The target is a protein-tyrosine-phosphatase from Shewanella; the sequence shown may be one domain of it.

Target sequence: MIDLHCHILPNIDDGAKSIDEAIALVALAAEQGVSRMVATPHIHLGIYDNNLQSINAAYHLLCDALALTNIDIQLRAAAEVRVSPEIMLFIEQQQLPFLGRYQQKDVLLLELPSSHIPPGTDKLISWLLAKNVLPMIAHPERNRELQSHPERITPFVRAGCLFQLTAASLIGDMGEAPKQLSEYFIKQKLYSIIGSDCHSLNRRPPKLLQAQHAVTALTDQEYAFALTTSMPGSISNVLFAESSD
Starting minibinder, the first incumbent: GRRRRRERRRAQMLPDIREQARDLREAYKPFLIFKPRVAGNGGQADIALYAELLALMAAKLGQSIEDYLNS

Computed backbone of the complex, before any changes:
């Protein structure tokens, strides 16, 4: 399985608090059958002021520590980017790391706030698409506006956005409302990938294997394999190319 | 969460000078970043969209701050 949404970089956001916790999160994911991970720390101005430099530094710290272990994992870094006007500045300056590429576009993991869909999100998405950037909407099932008004996902679908399911939402760890909306969206085959969105061993551990079984039970094994393996593999392959010539 | 609320409260307690410096940098960023583009619709349209998004999303940022303070 391949995990394109996890907070495993040490001491950079609300995820792993130490290098030891970071290693333990990776080990737990690998035990579940995860062979590839793309770490996605928050870029959220004013809250988590991460950039390419801070992400790259934390990424290399974790890579060096993992090299001292026997954990068989491929690792890269990208970001989970909070919707903001500053995304336009970051795109023009090539300051955002992408999850990979899909349909000749760079894939941006884009996070809505939990409370609402910000006014102008549609305009930002249209601008991103015109710049050959394909938004992947992170965990839409966790957005309270979408929980009350699921039909408001339709403009993002019509624009051609991708969607990422958080494994813990489907398992019920994030509460009943995210679980119910995730089941509804799964039955519509809305999602392109499942990410663990793991943050800690205690409260938010990786659960990709449990989520794969849950998707299989709600739909079929083919869709569950697509969400956990074939689709996230297709997106991220460009990040793991051996030759960077 | 509670840590994010404390960090925001600390930022609100900072001197006006820090907030004024941030506002000035934000005002100049579009002209520095979009200005190298070819004159015409591209760079000016991007500046206009950026300003529109600042206005639209700033109204909801105020709501998000209120949500943090009340949680």
């Amino acid at each position: 399985m391949i995990d394109l949404h996890c907070h495993i970089l040490p001491n950079i956001d609300d995820g792993a608090k130490s290098i030891d916790e970071a290693i333990a999160l990776v080990a737990l994911a690998a035990e579940q059958g995860v062979s590839r991970m793309v770490a996605t720390p928050h870029i959220h101005l004013g809250i988590y002021d991460n950039n390419l430099q801070s992400i790259n530094a934390a990424y290399h710290l974790l890579c060096d520590a993992l090299a001292l272990t026997n954990i068989d994992i491929q690792l890269r870094a990208a970001a989970e980017v909070r919707v903001s006007p500053e995304i336009m500045l970051f795109i023009e300056q090539q300051q955002l790391p992408f999850l990979g590429r899909y349909q000749q576009k760079d894939v941006l993991l884009l996070e809505l706030p939990s409370s609402h869909i910000p006014p102008g999100t549609d305009k930002l998405i249209s601008w991103l698409l015109a710049k050959n950037v394909l938004p992947m909407i992170a965990h839409p099932e966790r957005n309270r506006e979408l929980q009350s008004h699921p039909e408001r996902i339709t403009p993002f679908v019509r624009a051609g956005c991708l969607f990422q399911l958080t494994a813990a939402s489907l398992i019920g760890d994030m509460g009943e409302a995210p679980k119910q909306l995730s089941e509804y969206f799964i039955k519509q085959k809305l999602y392109s990938i499942i990410g663990s969105d793991c943050h800690s061993l205690n409260r938010r551990p990786p659960k990709l294997l449990q989520a794969q079984h849950a998707v299989t039970a709600l739909t079929d094994q083919e869709y569950a394999f697509a969400l956990t393996t074939s689709m996230p593999g297709s997106i991220s392959n460009v990040l793991f190319a051996e030759s960077s010539d | 969460g509670r840590r994010r609320r404390r960090e925001r409260r600390r930022a609100q307690m900072l001197p006006d000078i820090r907030e004024q410096a941030r506002d000035l940098r934000e005002a100049y960023k579009p002209f520095l970043i979009f200005k190298p583009r070819v004159a015409g619709n591209g760079g000016q349209a991007d500046i206009a969209l950026y300003a529109e998004l600042l206005a639209l999303m700033a109204a909801k940022l105020g709501q998000s701050i209120e949500d943090y303070l009340n949680s």

Every structure and every binding effect described here is computed; none has been measured.

The first mutant carries two swaps in helix 2 of the binder, Y to V at position 50 and Y to T at position 68. Its predicted affinity falls, so the incumbent stays. Y50 lies against P85, M88 and L89 of the target, while Y68 has no lasting contact there. The model cannot place the mutant with confidence, so no new contacts can be read. Valine is smaller than tyrosine and has no ring, which probably leaves this greasy patch less well covered, though the two swaps are not separated.

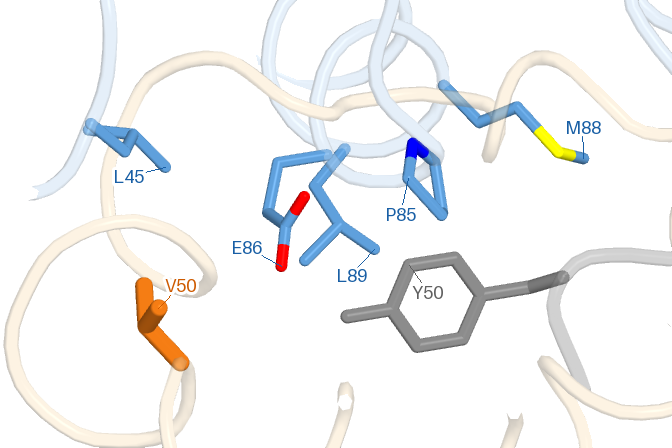
Close-up of Y50V laid onto the incumbent's pose, with the old side chain gray, the new one orange and target residues L45, P85, E86, M88 and L89 blue. In every panel, a dashed line is a polar contact in that particular model; only those that persist from model to model count as bonds in the text.

Next come I to L at position 33 and R to T at position 37, both in helix 1. This mutant is less likely to bind, by the model, and is not carried forward. In the incumbent, I33 rests on the target's L89, E92 and Q93, and R37 forms a salt bridge with E92, although the like-charged K131 is close by. The mutant gets no reliable placement. Threonine has no charge to offer E92, a likely part of the loss.

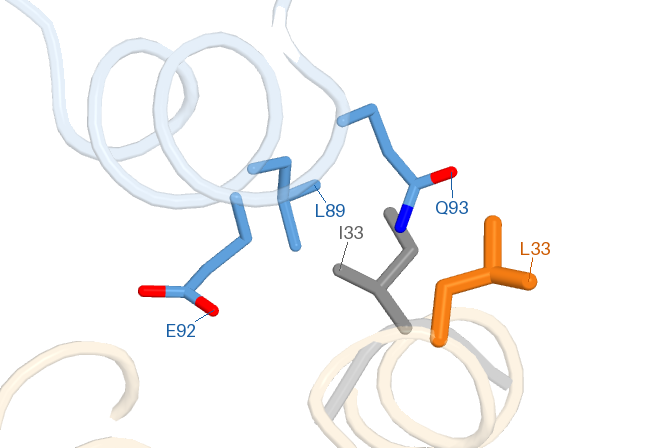
Close-up of I33L with target residues L89, E92 and Q93.

A single swap follows, Q to L at position 44, near the start of helix 2. Predicted binding is reduced, and the incumbent holds. Q44 makes no steady contact with the target, and the model does not settle on a pose for L44. The contacts therefore give no reason for the drop; trading a polar side chain for a greasy one away from the target may simply bring no benefit.

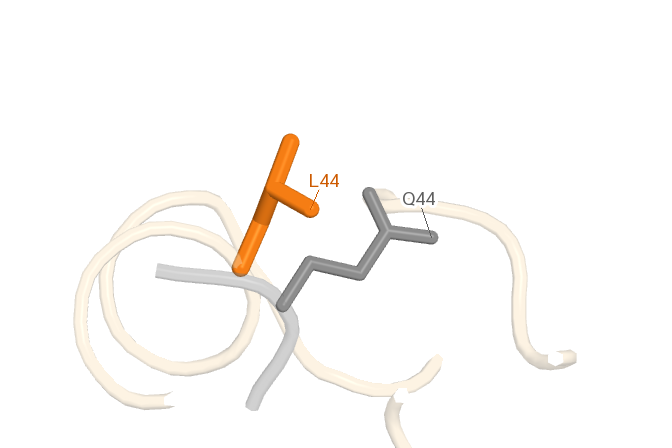
Close-up of Q44L, where no target residue is close enough to be drawn.

The fourth mutant pairs R to P at position 4, in helix 1, with Y to W at position 50. Predicted affinity falls again, and both swaps are dropped. R4 has no stable partner on the target; Y50 covers P85, M88 and L89. Where W50 would sit remains uncertain. Tryptophan keeps an aromatic ring but is bulkier, so aromaticity alone does not seem to be enough here. Proline within a helix could also do harm, and the pair cannot be told apart.

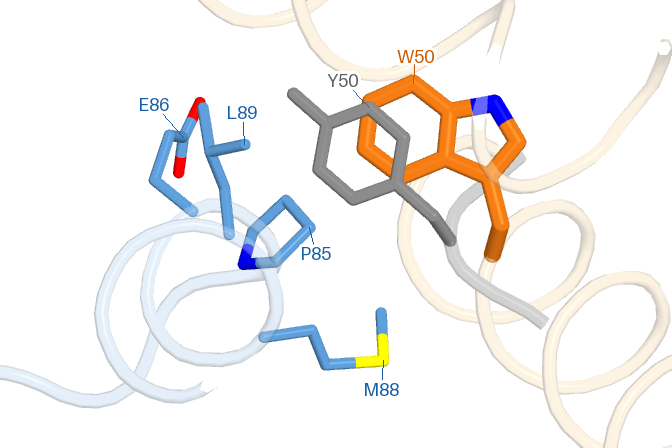
Close-up of Y50W with target residues P85, E86, M88 and L89.

Now helix 2 takes L to F at position 54 and K to H at position 60. By the model, this mutant is less likely to bind than the incumbent, which stays. L54 touches the target's P85, and K60 lies along H116 and P119. Neither new side chain can be placed dependably. Histidine is shorter than lysine and phenylalanine larger than leucine, so either change of size might disturb the fit.

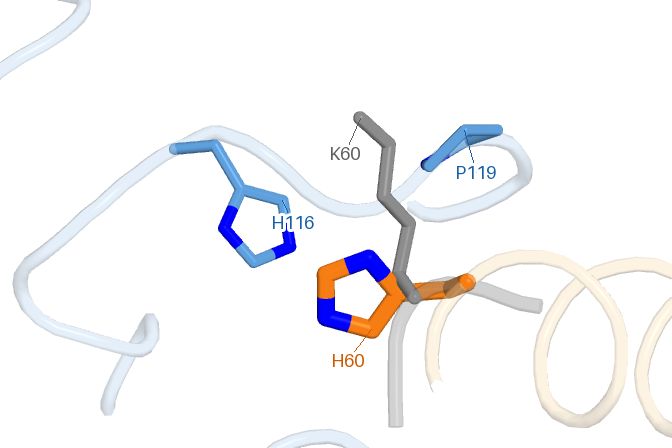
Close-up of K60H with target residues H116 and P119.

Position 60 changes again, K to S, this time with E to W at position 52. Predicted binding is reduced, and the incumbent is kept. E52 pairs its negative charge with the target's K123, and K60 covers H116 and P119. The mutant's pose is too uncertain to yield contacts. Tryptophan cannot replace the charge that K123 loses, which is a reasonable suspect, while serine is much shorter than lysine.

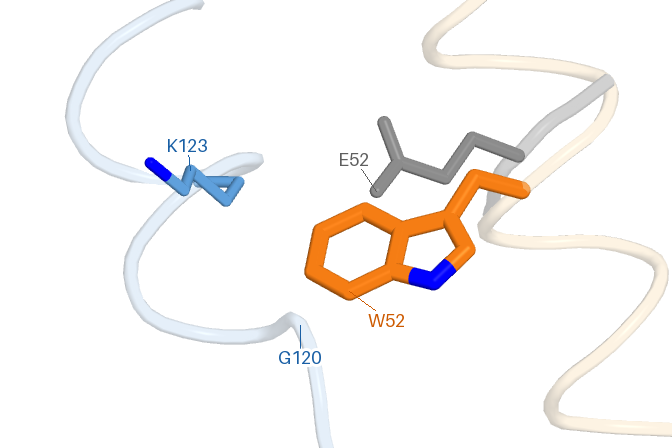
Close-up of E52W with target residues G120 and K123.

The next mutant has R to N at position 37 and Y to F at position 68. Its predicted affinity falls, so neither swap is kept. R37 is the salt-bridge partner of the target's E92, whereas Y68 again has no steady contact to lose. No trustworthy arrangement emerges for the mutant. Asparagine is polar but uncharged, so, as with threonine, the attraction to E92 is probably weakened.

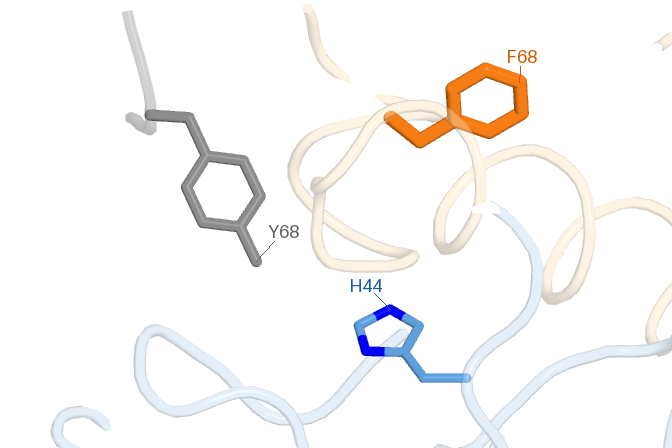
Close-up of Y68F laid onto the incumbent's pose, with target residue H44.

Two swaps in helix 1 follow: R to E at position 4 and K to G at position 29. The model makes this mutant less likely to bind, and the incumbent remains. R4 is without a settled contact, but K29 lies against the target's L89. The mutant's placement is unclear. Glycine has no side chain with which to cover L89, a plausible cause, though the charge reversal at position 4 arrives with it.

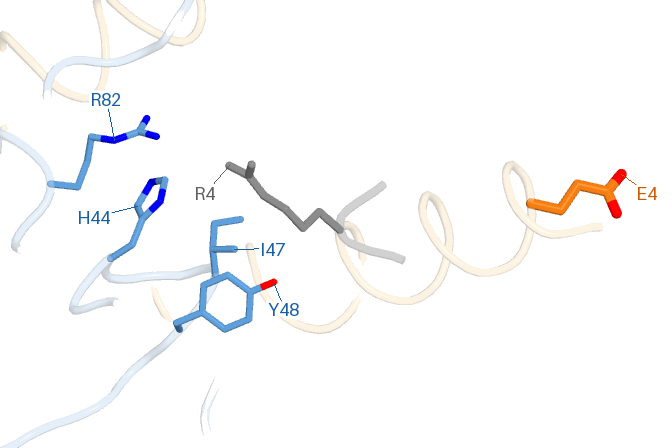
Close-up of R4E laid onto the incumbent's pose, with target residues H44, I47, Y48 and R82.

In helix 2, D to L at position 46 is joined by L to F at position 53. Predicted binding is reduced, and both are set aside. D46 does several jobs in the incumbent: it hydrogen-bonds to the target's W127, rests on that ring and forms a salt bridge with K131, despite E92's like charge nearby. L53 fits among P85, G120 and L124. The model gives no firm position for either replacement. Leucine can supply neither the charge nor the hydrogen bond of D46, which may explain part of the drop.

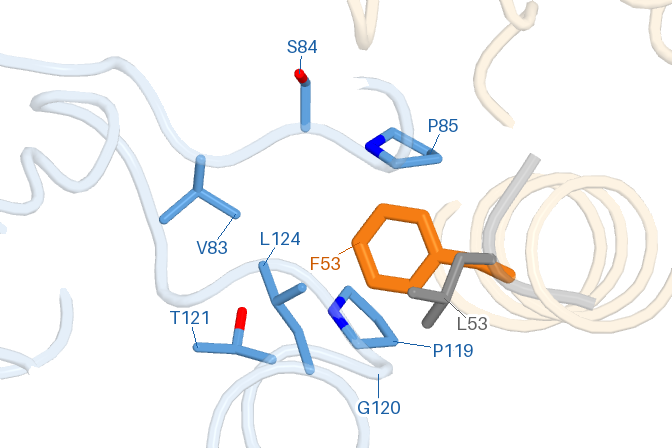
Close-up of L53F with target residues V83, S84, P85, P119, G120, T121 and L124.

R to Q at position 4 now comes with L to F at position 49. Predicted affinity falls, and the incumbent stands. R4 still has no target contact to explain an effect; L49 sits against M88, K123 and W127. The mutant's contacts stay unresolved. Phenylalanine is larger than leucine and may crowd this spot, but the contacts cannot confirm it.

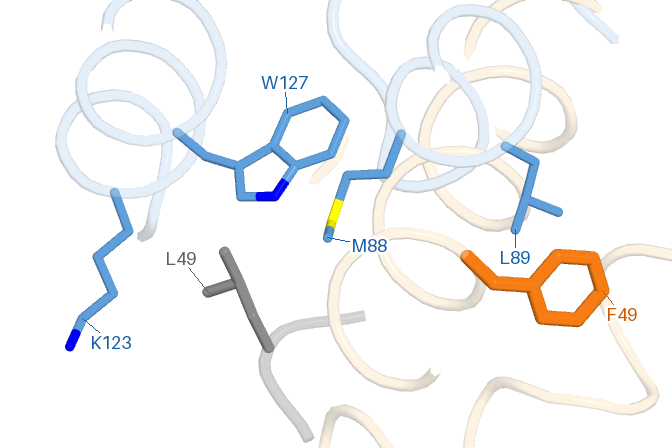
Close-up of L49F laid onto the incumbent's pose, with target residues M88, L89, K123 and W127.

K to Q at position 60 is tried alone. This mutant is less likely to bind, by the model, so lysine stays. K60 rests on the target's H116 and P119, and Q60 has no dependable pose. Here the drop belongs to the one swap. Glutamine is polar but shorter and uncharged, so lysine's length, its charge or both may matter.

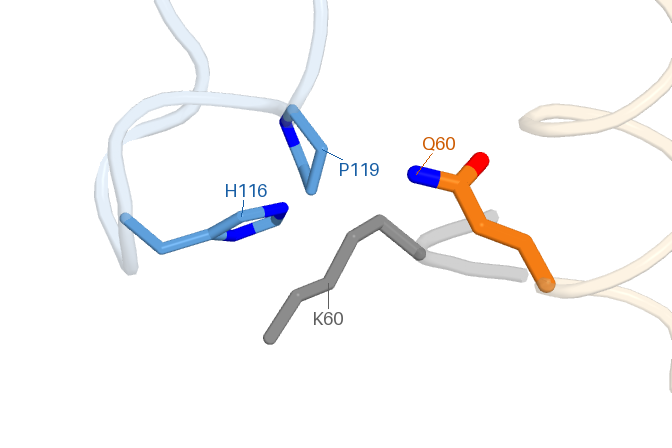
Close-up of K60Q with target residues H116 and P119.

I to M at position 33 is also made alone. Predicted binding is reduced, and isoleucine is retained. I33 lies against L89, E92 and Q93 of the target; the model cannot say with confidence what M33 would touch. Methionine is greasy too, so hydrophobic character alone seems insufficient, and isoleucine's branched shape may suit the site better.

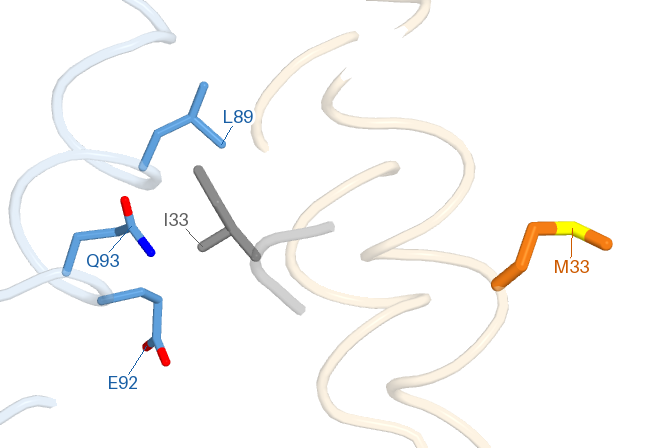
Close-up of I33M laid onto the incumbent's pose, with target residues L89, E92 and Q93.

Another pair in helix 2 is L to F at position 56 and D to S at position 67. Predicted affinity falls, leaving the incumbent in place. L56 covers the target's P119, while D67 has no steady contact. The mutant does not resolve into a clear pose. The larger phenylalanine may fit poorly beside P119, but the loss cannot be assigned to it alone.

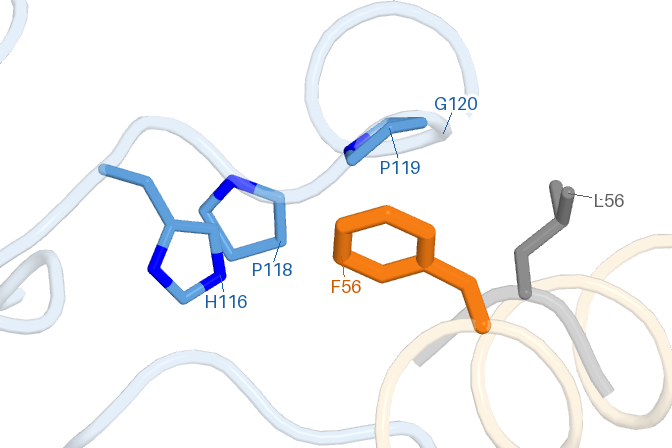
Close-up of L56F with target residues H116, P118, P119 and G120.

The next pair is E to R at position 7, in helix 1, and E to D at position 52. The model rates this mutant less likely to bind, and it is not carried forward. E7 has no settled contact; E52 both touches K123 and pairs with its charge. No secure placement is available for D52. Aspartate keeps the negative charge but is shorter, so reaching K123 may be harder.

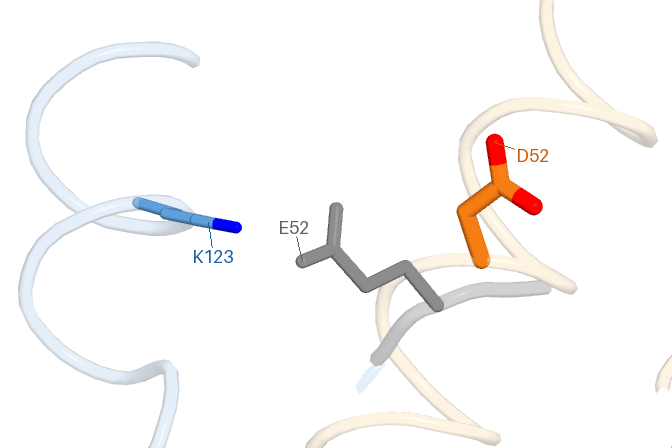
Close-up of E52D with target residue K123.

K to R at position 29 is combined with L to F at position 54. Predicted binding is reduced, and the incumbent persists. K29 lies on L89 and L54 on P85, both target residues. The mutant's pose is again doubtful. Arginine keeps the positive charge, so charge alone does not secure position 29, and the larger F54 could equally be at fault.

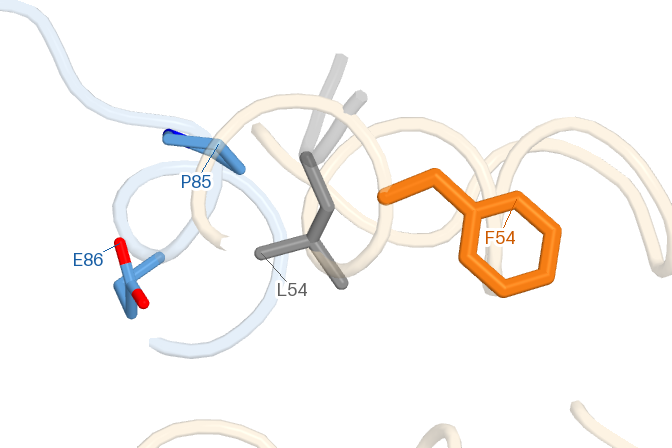
Close-up of L54F laid onto the incumbent's pose, with target residues P85 and E86.

P to F at position 30, in helix 1, stands alone. Predicted affinity falls, so proline stays. P30 has no steady contact in this pose, and F30 cannot be placed reliably. The contacts do not explain the result; the bulk of phenylalanine may be hard to accommodate.

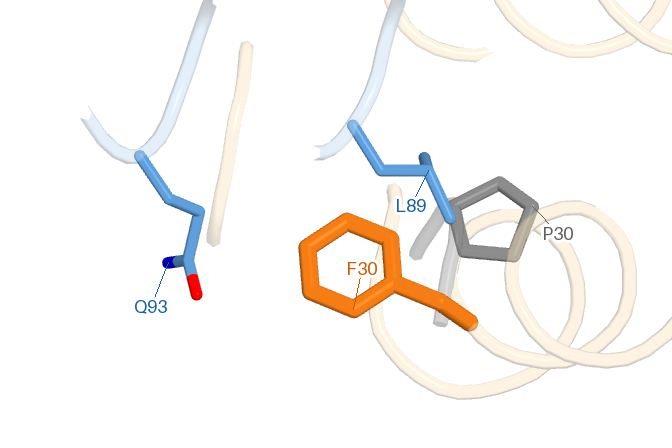
Close-up of P30F laid onto the incumbent's pose, with target residues L89 and Q93.

G to A at position 62, toward the end of helix 2, is another lone swap. Predicted affinity rises by a large margin, and this mutant becomes the incumbent. Neither G62 nor A62 has a steady target contact, yet the whole pose shifts. In helix 1, Q12 now touches the target's R144, and D16 rests on S115 and forms a salt bridge with R144. In exchange, I33 loses L89 and Q93, and F34 loses M88. Alanine is generally less flexible than glycine in a helix, which may help, but the contacts do not show how this swap moves the pose.

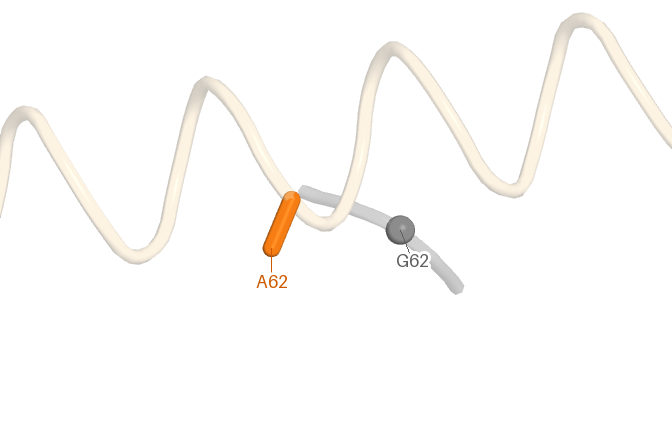
Close-up of G62A, with the old binder laid onto the new pose and no target residue close enough to be drawn.

On that new incumbent, helix 1 takes D to N at position 23 and P to I at position 30. Predicted binding is improved, and both swaps are kept. Before, D23 hydrogen-bonds to the target's H44, rests on it and forms a salt bridge with R82; N23 retains the hydrogen bond but not the salt bridge. P30 touches only L89 in this pose, whereas I30 reaches L45, E86 and L89. The backbone of A27 gains a hydrogen bond to E86, I33 regains L89 and F34 regains M88, while V38 gives up L89. The wider greasy contact of I30 probably helps, but the gain belongs to the pair.

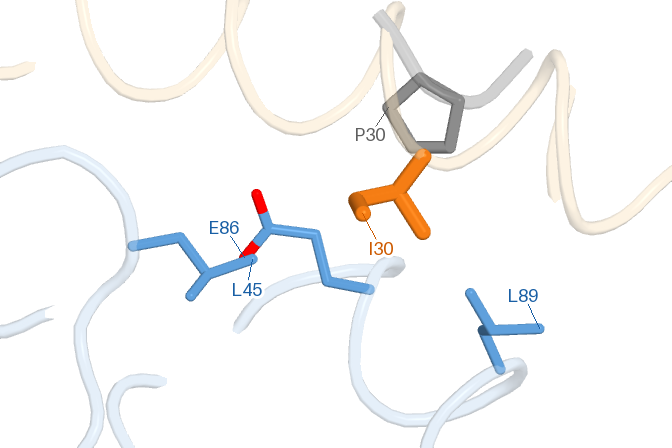
Close-up of P30I with target residues L45, E86 and L89.

The best design overall is this last mutant, carrying G62A, D23N and P30I, with predicted affinity far above that of the starting design.

Final binder: GRRRRRERRRAQMLPDIREQARNLREAYKIFLIFKPRVAGNGGQADIALYAELLALMAAKLAQSIEDYLNS

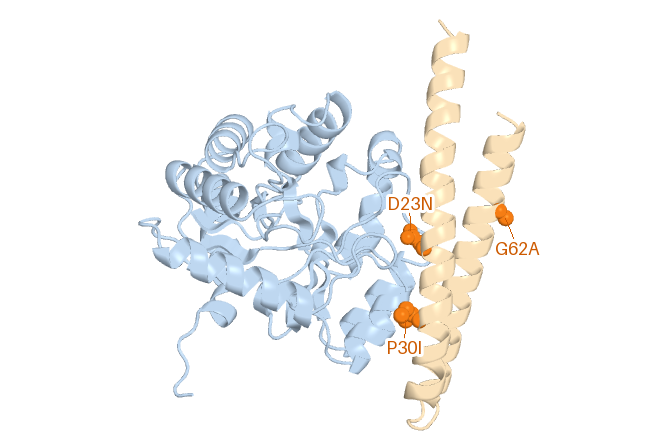
The whole final complex, with the target pale blue, the binder pale orange and the side chains that differ from the start shown as orange spheres.

The predictions favor a binder that lays two helices over the target's greasy patch of P85, M88 and L89. I30, I33, F34, L49, Y50 and L53 carry that contact, and they call for well-fitted hydrophobic or aromatic side chains. At position 33, methionine alone does worse than isoleucine; at position 50, both valine and tryptophan do worse than tyrosine, though always with a companion swap. Phenylalanine in place of leucine at positions 49, 53, 54 or 56 is never favored, again only in pairs, so extra bulk there is best treated with caution.

Around the patch, the target wants matched charge: D16 for R144, E19 for R82 and E52 for K123. R37, which ends up hydrogen-bonded to the backbone of E92, is best left as arginine on the evidence of two paired mutants. N23 keeps a hydrogen bond to H44, and D46 keeps one to W127. Lysine is favored at position 60, beside H116 and P119, where glutamine fails on its own and histidine and serine fail in pairs. Finally, position 62 favors alanine over glycine without touching the target, a reminder that a distant residue can matter through the pose it supports.